# Designing an antibody Fv against CyaY

The target is the iron-sulfur cluster assembly protein CyaY from a Betaproteobacteria bacterium: MPKSVAPMIEESAFIALTDRVLDTIGAALDASESDLDWSENDGVLTIECADGSRIIVNRHMPNRELWVAAKSGGFHFRAEGGAWRDTKSGEELATALERLLQTQGGVVVHLPPLPVGKST

We start from this Fv, with its heavy chain (HC) and light chain (LC) each numbered sequentially: VH: QVQLVQSGAEVKKPGSSVKVSCKASGYFFILYNMEWVRQAPGQGLEWMGIIKPVAVRADYNQRFKGRVTITADESTSTAYMELSSLRSEDTAVYYCAREMVVKNLGLDLWGQGTLVTVSS VL: DIVMTQTPLSLSVTPGQPASISCRSSQSLVDSDGDTLLHWYLQKPGQSPQLLIYEASNRFSGVPDRFSGSGSGTDFTLKISRVEAEDVGVYYCMQSLQLPYTFGQGTKLEIK

Here is the predicted structure of the unmutated complex.
Amino acid sequence: MPKSVAPMIEESAFIALTDRVLDTIGAALDASESDLDWSENDGVLTIECADGSRIIVNRHMPNRELWVAAKSGGFHFRAEGGAWRDTKSGEELATALERLLQTQGGVVVHLPPLPVGKST
Amino acid sequence: QVQLVQSGAEVKKPGSSVKVSCKASGYFFILYNMEWVRQAPGQGLEWMGIIKPVAVRADYNQRFKGRVTITADESTSTAYMELSSLRSEDTAVYYCAREMVVKNLGLDLWGQGTLVTVSS
Amino acid sequence: DIVMTQTPLSLSVTPGQPASISCRSSQSLVDSDGDTLLHWYLQKPGQSPQLLIYEASNRFSGVPDRFSGSGSGTDFTLKISRVEAEDVGVYYCMQSLQLPYTFGQGTKLEIK
């Protein structure tokens, strides 16, 4: 691999990593006093907000990213330097989700550090 | 296989309504906005409206002045467009098309089109 | 509404020759993230439109490399380096910067 600048994480490892991230988010939602409804299916986590809207977190395999869709916009996160960082703003994923849960969901949820993989 | 399949052609009288269905398969329905575009015979493309799964709401081209209603049934992965108070100038082919919620990649998948003929 | 103006409205091209289609918008199509929300579609005879180019210059999956898009701001160009018989149809530009989304009038490509 003489020209590889940033080798992409292997597919099965990315699936396992992102499954741990989604599981961590779901567990934090279950532990919260807000009792938000959520579901997960095949790398797609859907959070139901009180106003009937959603916050959706999904794995995007082609880019090796986690994507977040909210009423305020779409956000893309990549594992870099020990954190999941928004590819445009640099915002950390747990911080972004806490902000969206507050501004769109009307709840305060504290997320633990999200898994980023071993070579962070 | 990833596809959008629309309901069959319809012949309608002026003043009536038509409801066109668009069934999605092969992808996660809630990850895409669904849009409706029409094309009168020999004419260009005209955008009618969009339904956004994150906000669970539709937005419409004001040109239709409240005559269009766009809905979705997520349990069947089916979008609907209803056009009321039909006029002869509503004779057109009606298309559904999808757009990614989190990234503006244009309308990357189109239904086969539904001919609606409005005649007295 | 953002007005999209295509030129020419029709062109007739000898197979193997290049073609160029222009699209101009009434205002900039650059969003707050710096992305250009201009897309190109081909509608072949009797078919639904199909995406060719997204965000001004990105070729959609499966689109031959003889198709290219360029431009920014308000002026955009679709080029076909060597026209083939299968390229016949009507080409549309579309903006997705703001609602309502709007299309150009279309450019009909015919083979001479």

Every structure and outcome we discuss is a computed prediction, not a measurement.

## 1. HC L31A

We begin in CDR-H1 with HC L31A, shortening a leucine that rests against target N58. Benchmarked against the parent sequence, our best design so far, this candidate ranks far lower for predicted binding. It cannot be placed reliably on the target, so we can only infer that the leucine's bulk helps seat the loop. We keep leucine.

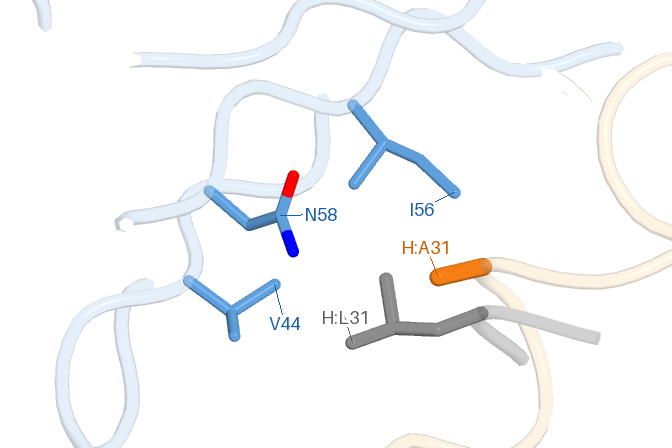
HC L31A, with the old side chain gray, the new one orange, and target V44, I56 and N58 blue. Dashes in these pictures mark polar contacts in a single prediction; the description keeps to bonds found in a majority of the models.

## 2. HC K103R

In CDR-H3, HC K103R replaces a lysine that grazes target N63, W67 and H76. Predicted binding resembles that of the parent sequence. Arginine only brushes N63 and H76, so exchanging these positive side chains seems to add little. Lysine stays.

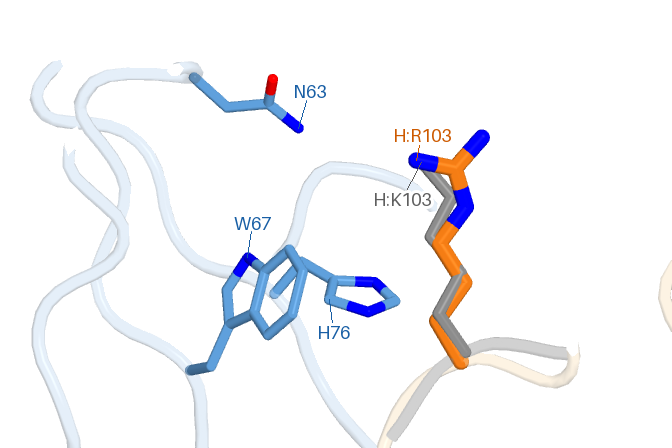
HC K103R beside target N63, W67 and H76.

## 3. HC F28Y and V54P

Now we pair HC F28Y with HC V54P. The phenylalanine lies against target D42 and V44. The valine, in CDR-H2, touches target A69 and A70 and shares a backbone-to-backbone hydrogen bond with target R54.

The modelled interaction suffers. Yet those contacts all persist, and tyrosine adds a hydrogen bond to D42, so the contacts don't explain the loss. We cannot tell which substitution is responsible, and neither goes forward.

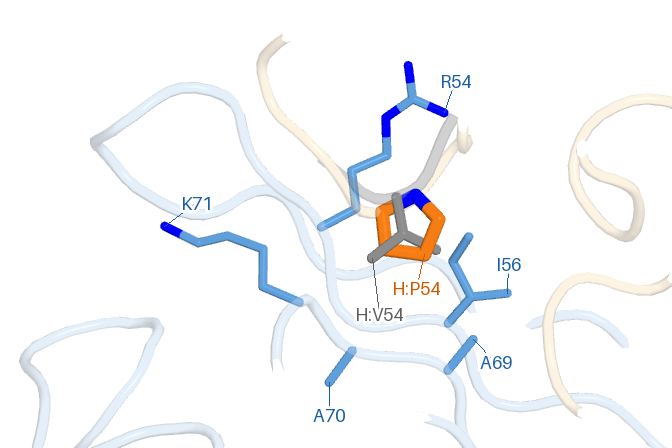
HC V54P among target R54, I56, A69, A70 and K71.

## 4. HC R57E and V102T

This candidate combines HC R57E and HC V102T. The arginine, in CDR-H2, has no lasting contact with CyaY. The valine, in CDR-H3, sits against target W67, A69 and G74, with a backbone hydrogen bond to target H76.

The status here: predicted affinity improves over the parent sequence. Threonine keeps the valine's contacts, glutamate finds no stable partner, and LC D33 stops pressing against target K88. A hydroxyl may suit the surface near H76, or the charge reversal may help at a distance; we cannot separate the two. Both substitutions enter the parent sequence.

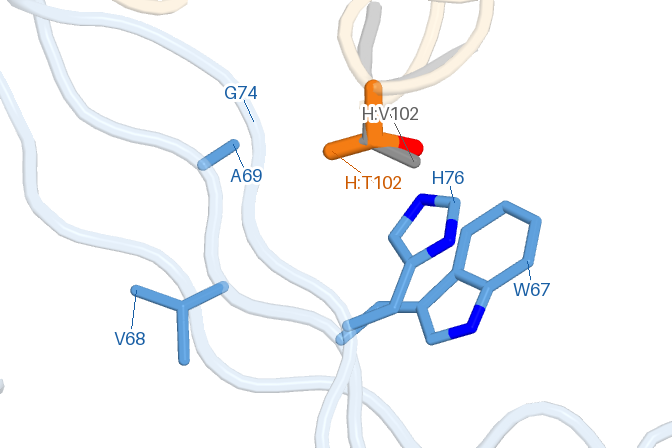
HC V102T with target W67, V68, A69, G74 and H76.

## 5. HC F28W

HC F28W enlarges the ring lying on target D42 and V44. For predicted binding, the substitution is neutral. Tryptophan keeps V44 and trades D42 for target N41, while HC K103 loses the packing it has on target W67 in the parent sequence. The larger ring apparently just redistributes contact, and we keep phenylalanine.

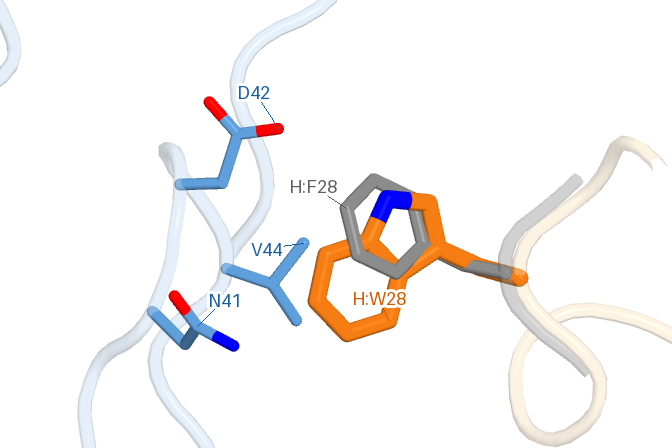
HC F28W near target N41, D42 and V44.

## 6. HC A55Y

In CDR-H2, HC A55Y replaces an alanine that scarcely reaches target S53 and K71. The prediction: no gain, no loss. Tyrosine lies against K71 and hydrogen-bonds to its backbone. HC I30 also gains contact with target R54, and HC T102 a hydrogen bond to target H76, while HC K103 comes off target W67. These changes may offset one another, and alanine stays.

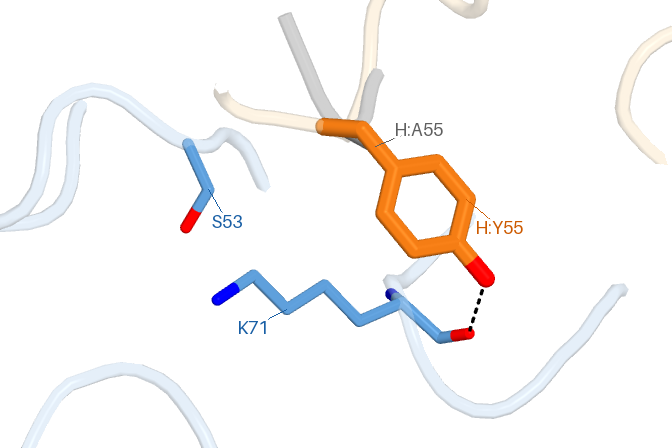
HC A55Y alongside target S53 and K71.

## 7. HC I30H

Back in CDR-H1, HC I30H changes an isoleucine that leans on target I56. Benchmarked against the parent sequence, the candidate ranks far lower for predicted binding. Histidine touches both I56 and target R54, and HC A55 now meets target K71, so lost contact is no explanation. Perhaps a flat, polar ring matches I56 less well than an aliphatic chain does. We retain isoleucine.

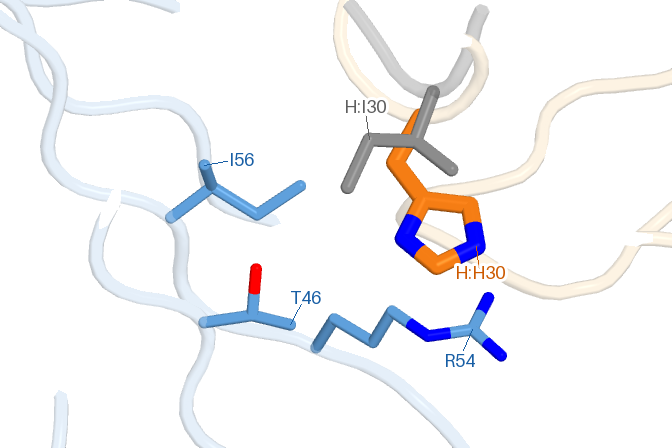
HC I30H with target T46, R54 and I56.

## 8. HC K103L and LC D35E

Here both chains change, with HC K103L and LC D35E. The lysine rests on target W67 and H76, and the aspartate, in CDR-L1, forms a salt bridge with target K88.

Predicted binding trails that of the parent sequence. Both new residues keep the old contacts, which leaves the cause unclear. Losing lysine's charge could matter, as could making the salt bridge with a longer, more flexible acid. We take neither substitution.

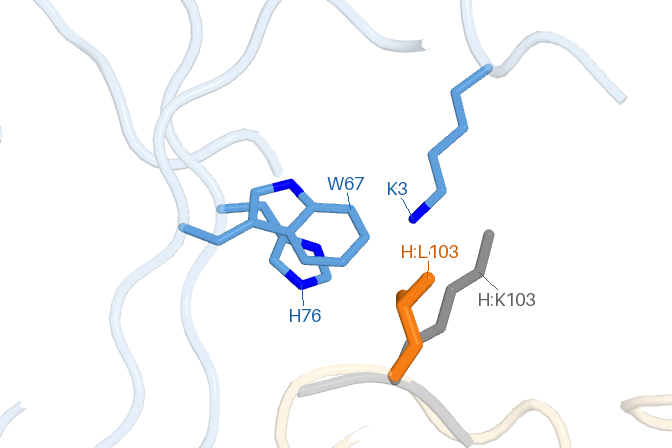
HC K103L with target K3, W67 and H76.

## 9. HC I30R

HC I30R puts a long, charged side chain where isoleucine meets target I56. The modelled interaction suffers. Arginine leaves I56 to lie against target T46 and hydrogen-bond with it, and its charge sits close to target R54. Repulsion and the lost hydrophobic contact probably outweigh the new bond, so isoleucine remains.

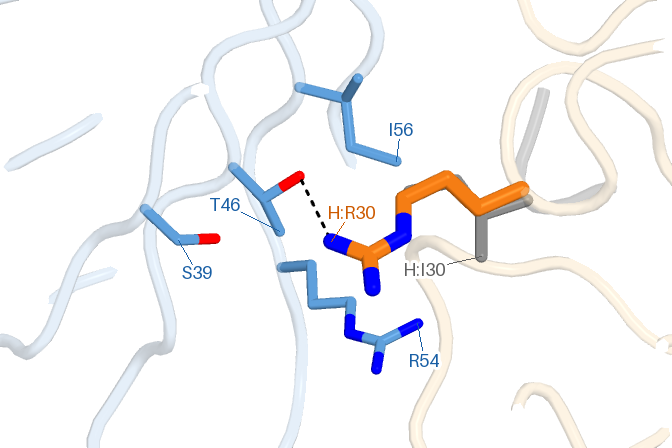
HC I30R among target S39, T46, R54 and I56.

## 10. HC P53F

HC P53F replaces a CDR-H2 proline whose backbone hydrogen-bonds to target R54. Its status: computed affinity improves over the parent sequence. The hydrogen bond holds, HC I30 gains packing against R54, and HC F28 loses it against target D42. The new ring has no evident contact of its own, so the benefit may be indirect, perhaps through how the loops settle. We carry HC P53F forward.

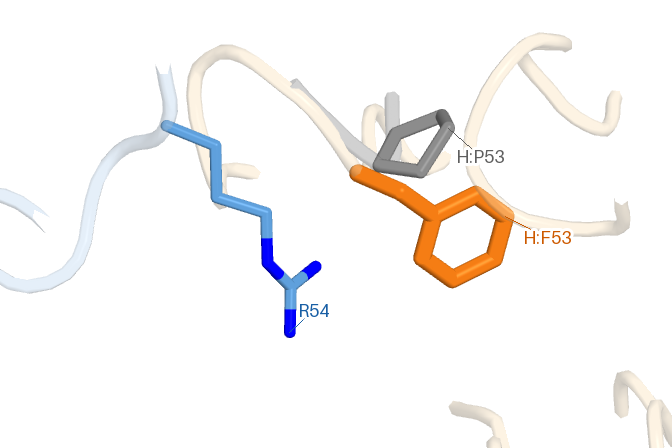
HC P53F next to target R54.

## 11. HC I30V and K103Q

Next come HC I30V and HC K103Q together. The isoleucine now contacts target R54 and I56, and the lysine target W67. For predicted binding, the pair is detrimental. Glutamine holds on to W67, but valine only skims R54 and I56. Its shorter reach is a plausible cause, though this candidate doesn't isolate it. The parent sequence stands.

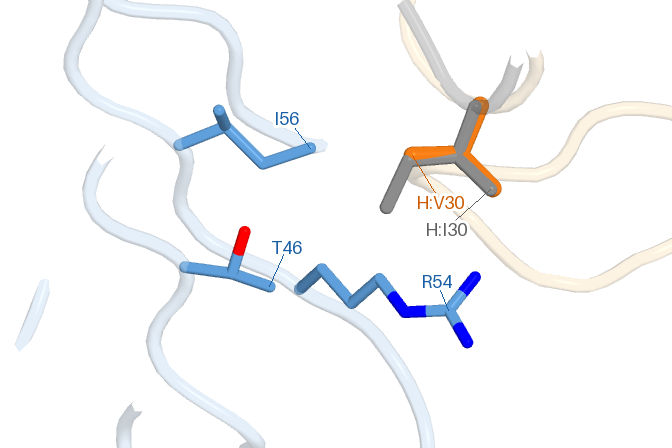
HC I30V beside target T46, R54 and I56.

## 12. HC F28N and K103Q

HC K103Q appears again, now with HC F28N. The lysine lies on target W67, and the phenylalanine on target V44. The predicted verdict: no gain, no loss.

Glutamine keeps W67, while asparagine hardly reaches V44. HC L31 loses its packing on target N58, and LC D33 gains a salt bridge to target K88, possibly in compensation. Since glutamine is tolerated here, HC I30V looks the likelier cause of the previous candidate's loss. We adopt neither substitution.

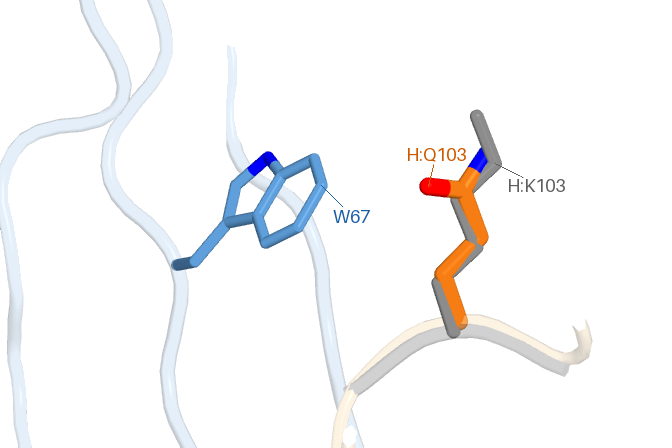
HC K103Q next to target W67.

## 13. HC V54Y

HC V54Y puts a large ring in place of the valine that touches target A69 and A70 and pairs with the backbone of target R54. Benchmarked against the parent sequence, it ranks far lower for predicted binding.

The backbone bond and A70 contact survive, but A69 is lost, and HC L31 comes away from target I56. New contacts of HC F28, HC A55 and LC D33 with target D42, K71 and K88, respectively, don't compensate. The site probably suits valine's particular shape, and we keep it.

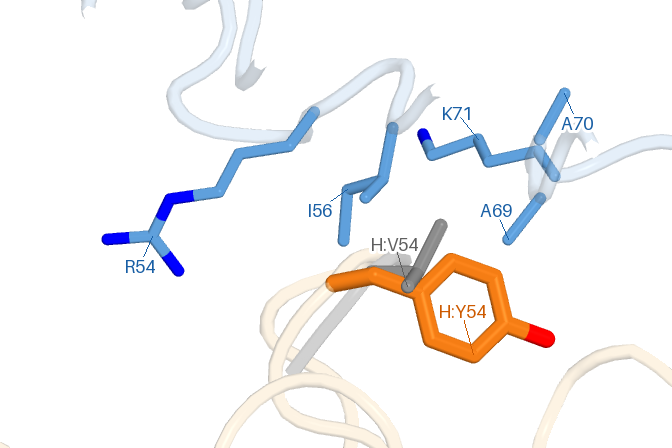
HC V54Y among target R54, I56, A69, A70 and K71.

## 14. HC M100L

In CDR-H3, HC M100L replaces a methionine resting on target W67. Predicted binding resembles that of the parent sequence. Leucine makes only glancing contact with W67, suggesting that close packing from this position is dispensable. Methionine stays.

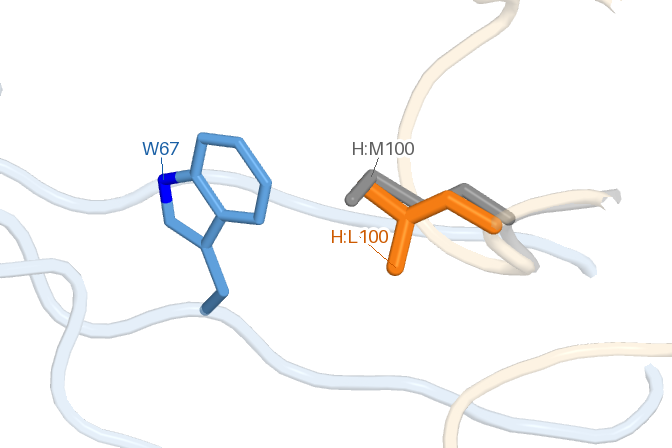
HC M100L beside target W67.

## What the predictions favor

Our best design is candidate 10, carrying HC P53F, R57E and V102T. It is predicted to bind far better than the start, with a confidently modelled interface.

Here is its sequence: VH: QVQLVQSGAEVKKPGSSVKVSCKASGYFFILYNMEWVRQAPGQGLEWMGIIKFVAVEADYNQRFKGRVTITADESTSTAYMELSSLRSEDTAVYYCAREMVTKNLGLDLWGQGTLVTVSS VL: DIVMTQTPLSLSVTPGQPASISCRSSQSLVDSDGDTLLHWYLQKPGQSPQLLIYEASNRFSGVPDRFSGSGSGTDFTLKISRVEAEDVGVYYCMQSLQLPYTFGQGTKLEIK

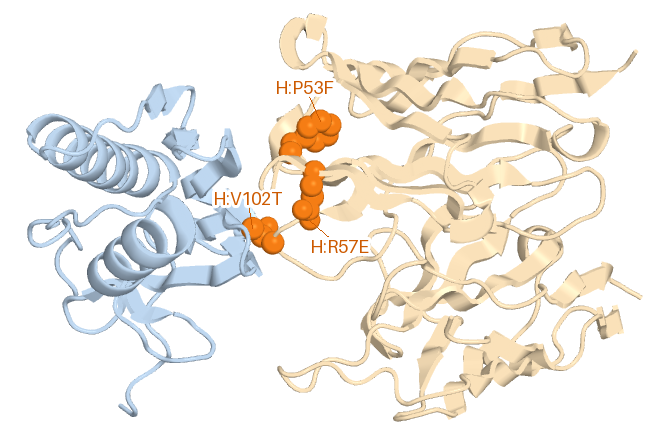
The final complex, with the target pale blue, the binder pale orange, and side chains that differ from the start as orange spheres.

So what does CyaY want? The predictions favor well-fitted aliphatic side chains against its strands: HC I30 on target R54 and I56, HC L31 on target I56 and N58, and HC V54 on target A69 and A70. Around these, the modelled interface holds target R54 through the backbones of HC F53 and V54 and a salt bridge from framework HC E74. CDR-H3 covers target W67, and LC D35 pairs with target K88.

The predictions also prefer phenylalanine to proline at HC 53, and favor HC E57 and T102 as a pair. HC 28, 55, 100 and 103 tolerate some variation without benefit. They argue against shrinking HC L31 to alanine, placing a bulky ring at HC 54, or putting a polar ring or positive charge at HC 30, even when new contacts appear.